Scientist: How does a small helical protein grip a site where oily loop residues lie beside charged and polar side chains? The target is a YceI family protein from Deinococcus.

Target sequence: MNTRVGSWMLGGLFLLSSLASAAPYKASGGQAAFDYRVIIIPVHGETAQVSAALEINPDDLASVGGTLKVNVASLKTGNSLRDEHMRGALGAAQFPDAVFTLTSVQGLGSLPEGQPVSSTVTGQFSLRGVSKTLNAPVKLTRQGNTIAVATQFKFNPHDFGVDYAGGASSIAVGVSFRLATP

Starting minibinder: MSEAERQELKQKLRILLRSLKKAQREYAADPGSLSLKWLIDFIKEYMGEVMGEMLPEDIIEVFKEVQ

The predicted pose of the binder on its target:
């Protein structure tokens, strides 16, 4: 009669030590802003309607996922007619959100407590119903059960079908928000 | 206001006024274009802001120059 109990108990112990997993991190607000140009005319817009639902293990960033949304229908430029025109160009009635679907965090294994770190995230950026791969720089600061996130990047709005007469081929974007885990 | 600031504002107004005339000609040929209508609206609004910073004599000079 062969007893294999000791083998299973050792295997079970190793499995428990390897079962650490991602936790839900959420944001229900933030800041998103853009700077754009039509001919020589500067256009600045912003919204606080930023939301995120991400899966992150801050001690092991090998597996991440989830979505970040910016409600582009709520963008304000300081002029209501310009806001209406912008919503038309963005197709905001049909596509009210710009959506980023997180795929990976590059070159960073974990988030140290309290220390700001810089990295690059990769994911799918969807605007006006068009999705493209985006690599974006990020600054991350972990404090307990929260992660402060800031990013600045540029993209060509024409690549997403956002076409103004006289509109530039580059838009500068800044997004910041604070993630929290329950 | 410095002479450099005056020249910068005059150059902005020249560009805007030429762009406005071009956009208005294009809109006349395509009066259903929302994109051109929006561009004309943007230019007019920003021209008002630029002219609000300018000396009246400089405004008059630019309008005479860009017919």
């Amino acid at each position: 009669m062969n007893t294999r109990v000791g083998s299973w108990m050792l295997g079970g112990l190793f499995l428990l030590s390897s079962l650490a997993s991602a936790a839900p991190y959420k944001a229900s607000g933030g800041q998103a802003a853009f700077d754009y140009r039509v001919i020589i005319i500067p256009v600045h817009g912003e919204t606080a309607q930023v939301s995120a639902a991400l899966e992150i293990n801050p001690d092991d960033l090998a597996s991440v996922g989830g979505t970040l949304k910016v409600n582009v229908a709520s963008l304000k430029t300081g002029n209501s007619l310009r806001d209406e025109h912008m919503r038309g160009a963005l197709g905001a009635a049909q596509f009210p959100d710009a959506v980023f679907t997180l795929t990976s965090v590059q070159g960073l294994g974990s988030l140290p407590e309290g220390q700001p770190v810089s990295s690059t995230v990769t994911g799918q950026f969807s605007l006006r119903g068009v999705s493209k791969t985006l690599n974006a720089p990020v600054k991350l600061t972990r404090q307990g059960n929260t992660i402060a996130v800031a990013t600045q990047f540029k993209f060509n709005p024409h690549d997403f079908g956002v076409d103004y007469a006289g509109g530039a081929s580059s838009i500068a974007v800044g997004v910041s928000f604070r993630l929290a885990t329950p | 206001m410095s002479e450099a600031e005056r020249q910068e504002l005059k150059q902005k107004l020249r560009i805007l006024l030429r762009s406005l005339k071009k956009a208005q000609r294009e809109y006349a040929a395509d009066p259903g274009s929302l994109s051109l209508k929006w561009l004309i609206d943007f230019i007019k609004e920003y021209m008002g802001e630029v002219m609000g910073e300018m000396l009246p004599e400089d405004i008059i000079e630019v309008f005479k120059e860009v017919q």

Colleague: It has to cover the oily surface while leaving polar groups a partner or access to water. At the start, the binder's first helix leans on target Ile40 and Ile41. Its second spans those loop isoleucines' surroundings, target Tyr164 and Ala165, and a target helix bearing Arg82 and His85. All structures and binding outcomes here are computed predictions, not measurements.

Scientist: The first trial makes Q11E and P56W, at binder positions with no steady target contact. Is this predicted to bind worse than the start?

Colleague: Yes, worse, and no reliable bound arrangement emerges. The contacts don't explain why, so the starting design remains the running best.

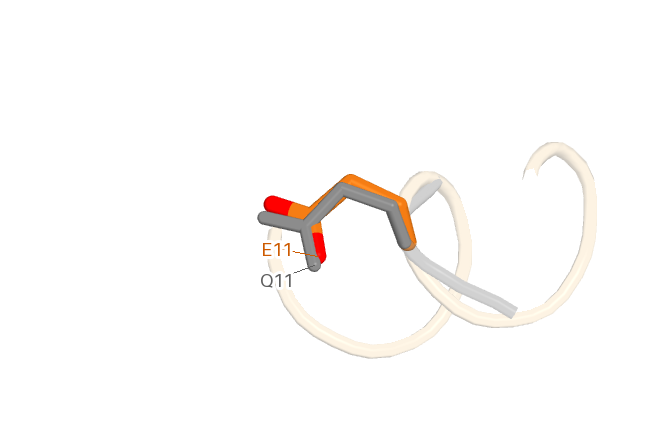
Q11E, with no target residue near enough to draw; close-ups show old side chains gray, new ones orange and target residues blue. Throughout, dashed lines are the polar contacts of just the one model drawn; the text counts only contacts that most of the models share.

Scientist: Next come Q24K and D41E. Binder Gln24 is out of contact, while Asp41 rests against target His85. Does the variant hold on more tightly?

Colleague: The prediction is yes, and both replacements carry forward. Glu41 adds a hydrogen bond to target His85, plausibly because its extra carbon extends the carboxylate's reach. Lys24 stays out of contact, though its share cannot be separated.

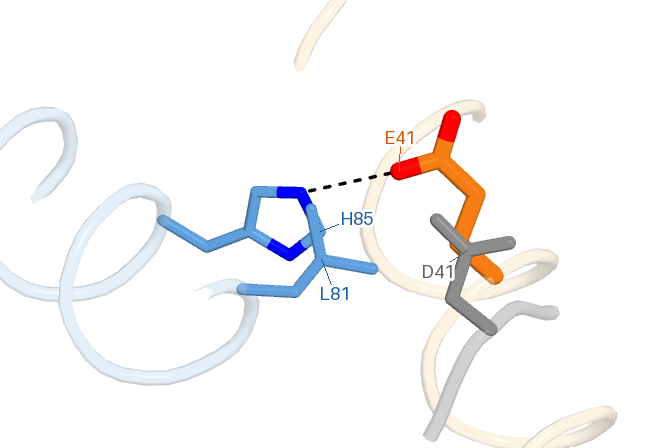
D41E beside target Leu81 and His85.

Scientist: Now L36F, W38Y and E45S. Binder Leu36 grazes target Ala165, Trp38 lies against target His85, Gly88, Ala89 and Tyr164, and Glu45 hydrogen-bonds to target Asn79. What happens to the strength of the complex?

Colleague: It is predicted to weaken. Phe36 settles on target Ala165, but Tyr38 keeps only target His85, and Ser45 scarcely reaches target Asn79. The smaller ring and shorter polar side chain may both cost something.

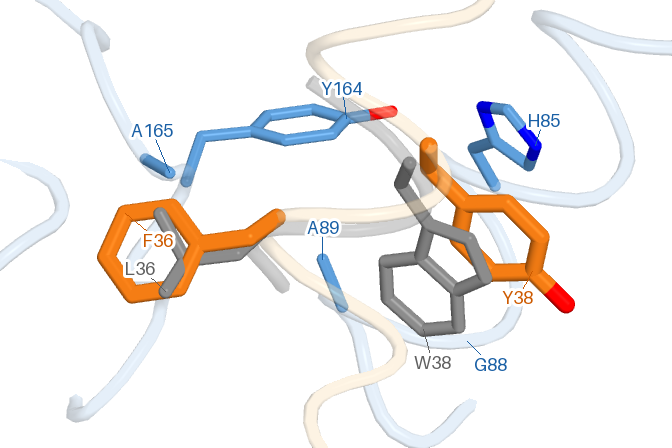
W38Y and L36F with target His85, Gly88, Ala89, Tyr164 and Ala165.

Scientist: Binder Ala28 has no lasting contact. Would A28K make a stronger or weaker candidate?

Colleague: Neither; it is modelled as about equivalent and is not kept. Lys28 doesn't engage the target either.

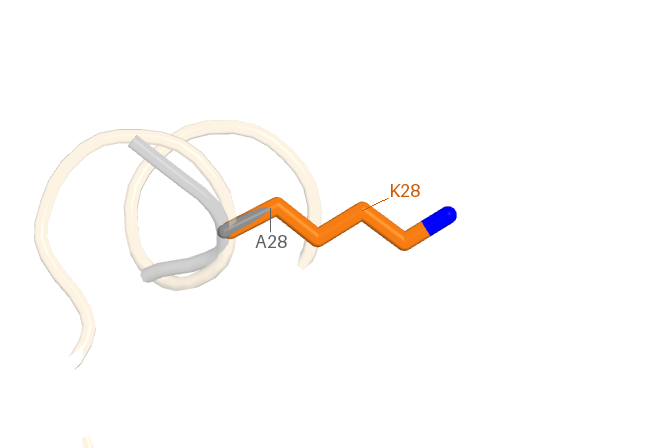
A28K, with no target residue within drawing distance.

Scientist: Binder Ser35 hydrogen-bonds to the backbone of target Ala165. Should S35M be avoided?

Colleague: Yes, predicted binding drops. Met35 touches target Ala89 and Tyr164, but has no hydroxyl for that bond. The added packing apparently cannot repay the loss.

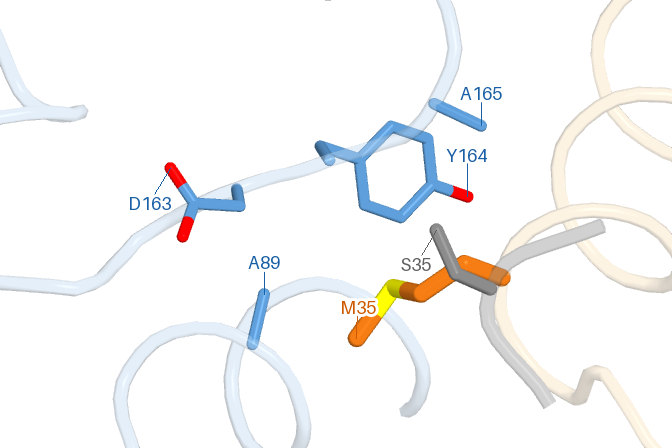
S35M near target Ala89, Asp163, Tyr164 and Ala165.

Scientist: Binder Leu16 nestles against target Ile40 and Ile41. Is L16I an improvement over the running best?

Colleague: No, it's a predicted step backward. Ile16 only brushes target Ile40. Isoleucine is just as oily, but branches nearer the backbone, so shape probably matters here.

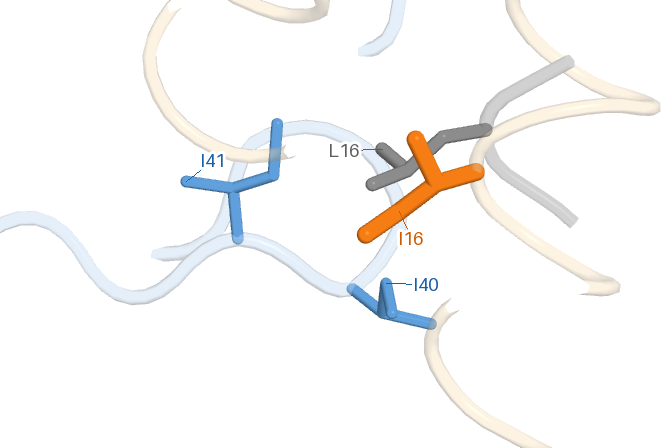
L16I facing target Ile40 and Ile41.

Scientist: Take L39M, E41D and Y46H. Binder Leu39 contacts target Ile39 and Ala165, Glu41 bonds to target His85, and Tyr46 covers target Ile41 and Pro42. Does this bind worse than the running best?

Colleague: Yes, far worse in the prediction, with no dependable docking to inspect. The variant undoes the glutamate extension and alters oily contacts too, so blame cannot be assigned.

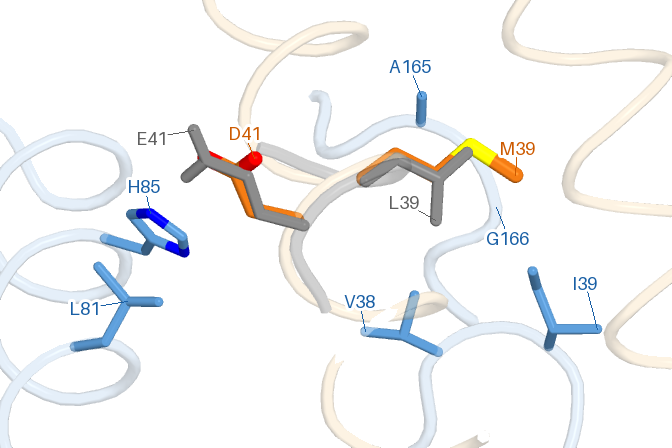
L39M and E41D with target Ile39, Leu81, His85 and Ala165.

Scientist: Binder Phe42 sits among target Val38, Ile41, Val43, Arg82 and Tyr164. Does F42E grip more tightly?

Colleague: Seemingly yes, by the prediction, and it becomes the running best. Glu42 forms a salt bridge with target Arg82 and a hydrogen bond with target His85. Pairing with these polar neighbours appears to outweigh losing the ring's packing and binder Leu39's contact with target Ile39.

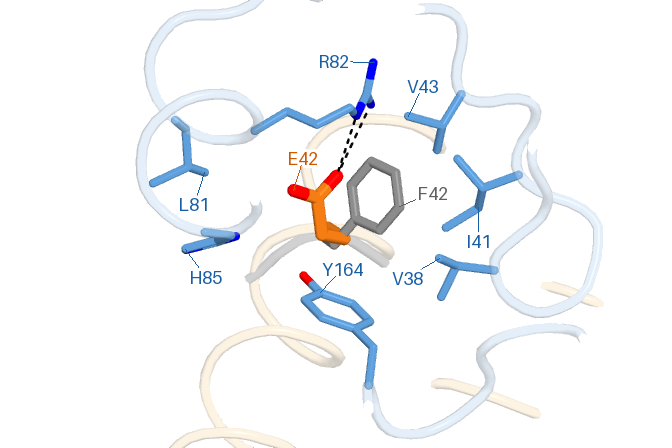
F42E among target Val38, Ile41, Arg82, His85 and Tyr164.

Scientist: Binder Glu49 only skims target Asn79 and Arg82. What does E49Q do to the complex?

Colleague: It weakens the modelled binding. Gln49 has no steady contact, while binder Glu42 stops packing on target His85, and binder Ile43 on target Ile39. Negative charge near the arginine may help even without close contact.

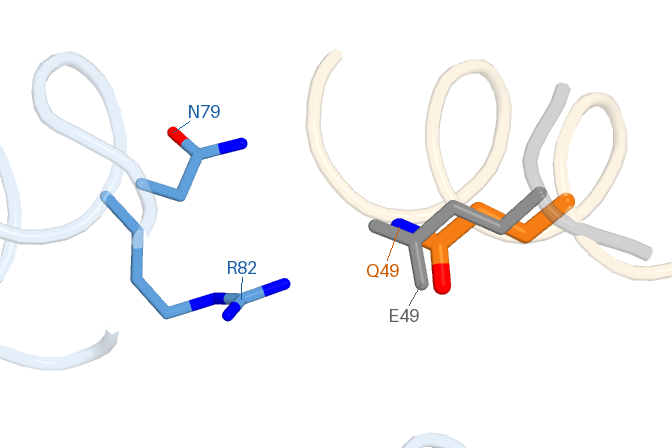
E49Q near target Asn79 and Arg82.

Scientist: Then L36T, L39I and E41S. Binder Leu36 grazes target Ala165, Leu39 rests on it, and Glu41 bonds to target His85. Stronger or weaker?

Colleague: Much weaker, the prediction suggests. Thr36 loses touch, Ile39 shifts to the target's Ile39, and Ser41 just reaches target Leu81. Binder Trp38 gains a hydrogen bond to target His85, but binder Ser35 and Glu42 lose theirs to the target. The disturbance seems to spread along the helix.

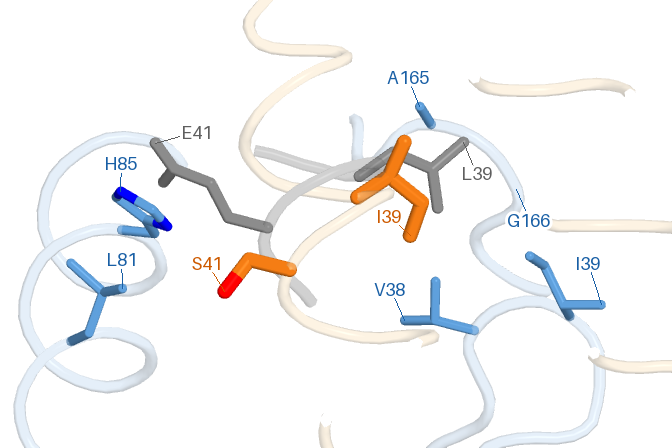
L39I and E41S with target Ile39, Leu81, His85 and Ala165.

Scientist: Binder Glu53 makes no regular contact. Should E53K be avoided?

Colleague: Not necessarily; it's predicted to be neutral, and the running best stands. Lys53 stays clear of the target. Binder Ser35 gains a bond to the backbone of target Asp163, without evident benefit.

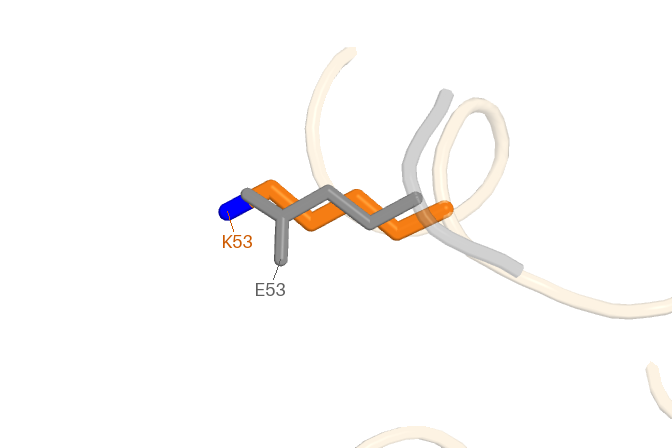
E53K, with no target residue close enough to show.

Scientist: Consider L16R, L39F and Y46H. Binder Leu16 touches target Ile40, Leu39 touches target Ala165, and Tyr46 covers target Ile41 and Pro42. Is that an improvement?

Colleague: No, a large predicted step backward, with no trustworthy placement. Charge beside an isoleucine, extra bulk at binder position 39 or a more polar ring at 46 could each be responsible.

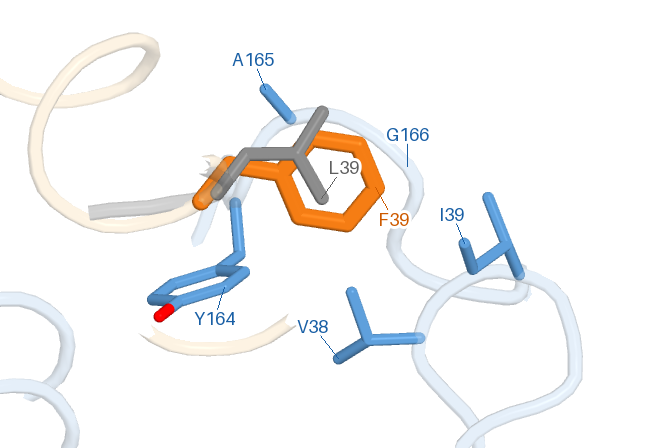
L39F laid onto the earlier design's pose, near target Val38, Ile39, Tyr164 and Ala165.

Scientist: What about L34K, E42Q and E45M? Binder Leu34 is out of contact, Glu42 pairs with target Arg82 and His85, and Glu45 bonds to target Asn79. Is binding worse?

Colleague: Yes, it's computed to be far worse. Lys34 grazes target His85, Met45 rests on target Asn79, and Gln42 hardly touches target Ile41 and Arg82. Binder Glu41 also loses target His85. Removing the salt bridge is a plausible cause, though not isolated.

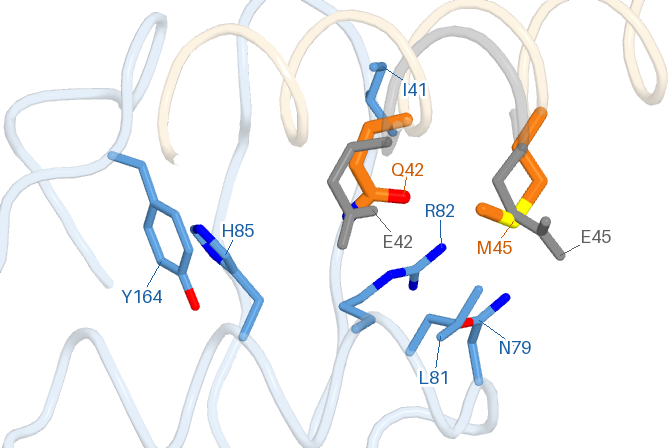
E42Q and E45M with target Asn79, Leu81, Arg82 and His85.

Scientist: L39G comes alone, where binder Leu39 lies on target Ala165. Does it hold on more tightly?

Colleague: Seemingly not; its predicted grip loosens greatly. Gly39 barely meets target Ala165, and binder Ser19's new contact with target Ile39 doesn't compensate. Glycine probably leaves a gap and may destabilize the helix.

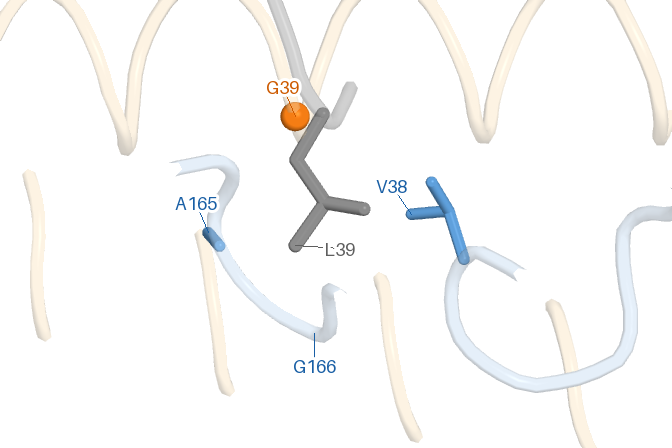
L39G near target Val38, Ala165 and Gly166.

Scientist: Now L39V, E41Q and E42P. Binder Leu39 meets target Ala165, both glutamates bond to target His85, and Glu42 also pairs with target Arg82. What do these do to the complex?

Colleague: They weaken it sharply in the prediction, leaving no credible bound structure. Both carboxylates disappear, the leucine shrinks, and proline tends to break helices; any of these could contribute.

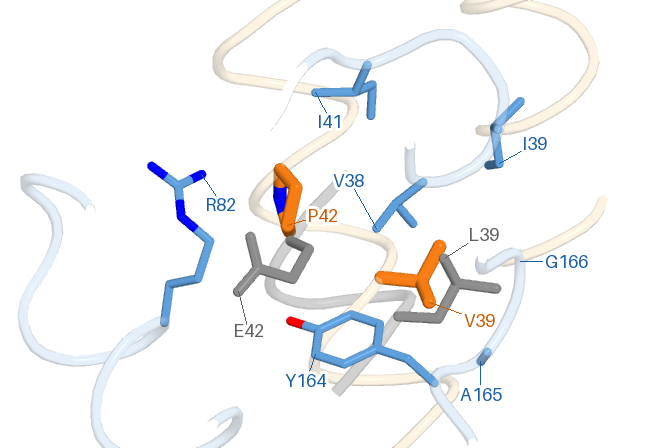
E42P and L39V with target Val38, Ile41, Arg82, Tyr164 and Ala165.

Scientist: Binder Ile15 leans on target Ile40, and Glu42 engages target Arg82 and His85. Is I15W with E42N a stronger or weaker candidate?

Colleague: Weaker, as modelled. Trp15 still meets target Ile40, and Asn42 hydrogen-bonds to target Arg82 and Tyr164, while binder Glu49 takes up a salt bridge with that arginine. Binder Glu41 stops packing on target His85. A neutral amide may be a poor substitute for the carboxylate, though the tryptophan could share the blame.

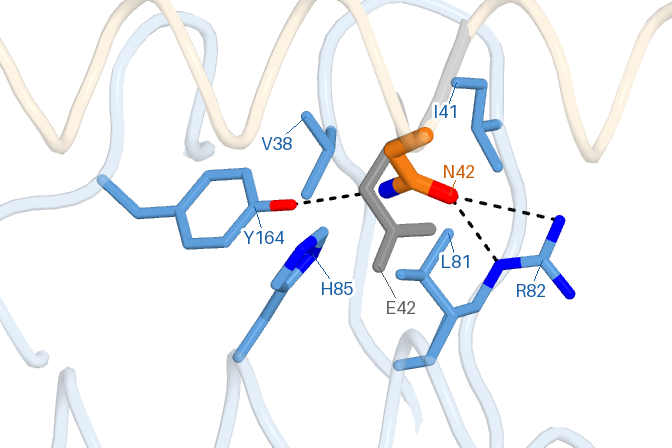
E42N among target Ile41, Arg82, His85 and Tyr164.

Scientist: Should K12I, L36V and L39V be avoided together? Binder Lys12 lies along target Ile40, Leu36 skims target Ala165, and Leu39 rests on it.

Colleague: Yes, predicted binding drops steeply. Ile12 only grazes target Ile40, Val36 still skims target Ala165, and Val39 contacts target Tyr164 and Ala165. Binder Glu42 loses its salt bridge. These shorter side chains, branched near the backbone, may seat the helices differently.

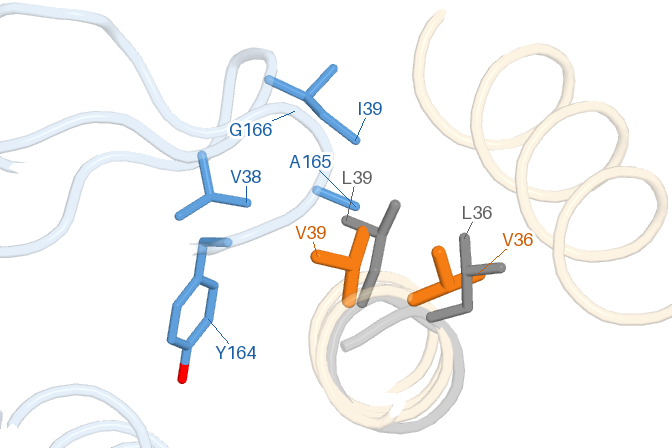
L39V and L36V with target Ile39, Tyr164 and Ala165.

Scientist: Next are E45M, G48K and G52A. Binder Glu45 bonds to target Asn79, and neither glycine has a steady contact. Is this an improvement over the running best?

Colleague: Yes, a predicted improvement, and all are kept. Met45 packs against target Leu81, and binder Leu39 regains target Ile39. Lys48 and Ala52 stay out of contact, but replacing glycines may steady the helix. Methionine also appeared in a much poorer variant, so it cannot take the credit alone.

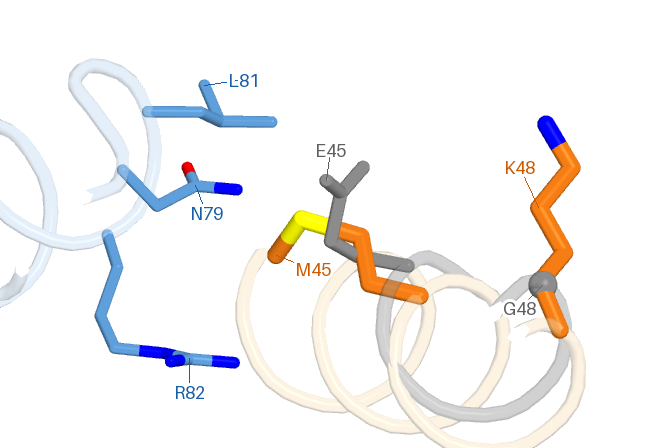
E45M and G48K near target Asn79, Leu81 and Arg82.

Scientist: Which design is best overall?

Colleague: That last one, carrying Q24K, D41E, F42E, E45M, G48K and G52A. It is predicted to bind far better than the start, with a confidently modelled interface.

Final sequence: MSEAERQELKQKLRILLRSLKKAKREYAADPGSLSLKWLIEEIKMYMKEVMAEMLPEDIIEVFKEVQ

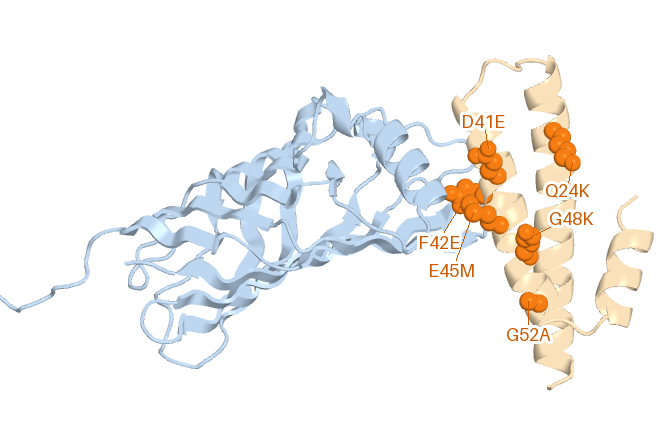
The whole final complex, with the target pale blue, the binder pale orange and side chains that differ from the start as orange spheres.

Scientist: So what does this target want from a binder?

Colleague: The predictions favor carboxylates facing its polar patch: binder Glu42 for target Arg82 and His85, Glu41 for that histidine, and Glu49 nearby. Around them, they favor well-fitted packing. Binder Lys12, Ile15, Leu16 and Tyr46 cover target Ile40 and its neighbours, Leu39 and Ile43 meet target Ile39, and Met45 meets target Leu81. Binder Trp38 spreads a broad ring from target His85 to Tyr164, while Ser35 offers a small hydroxyl to the target backbone.

Single replacements argue against isoleucine at binder position 16, methionine at 35, glycine at 39 and glutamine at 49. Evidence from combinations is less specific, but every variant that replaced binder Leu39, Glu41 or Glu42 is predicted to bind worse. The predictions favor preserving those side chains and matching both shape and charge to each patch.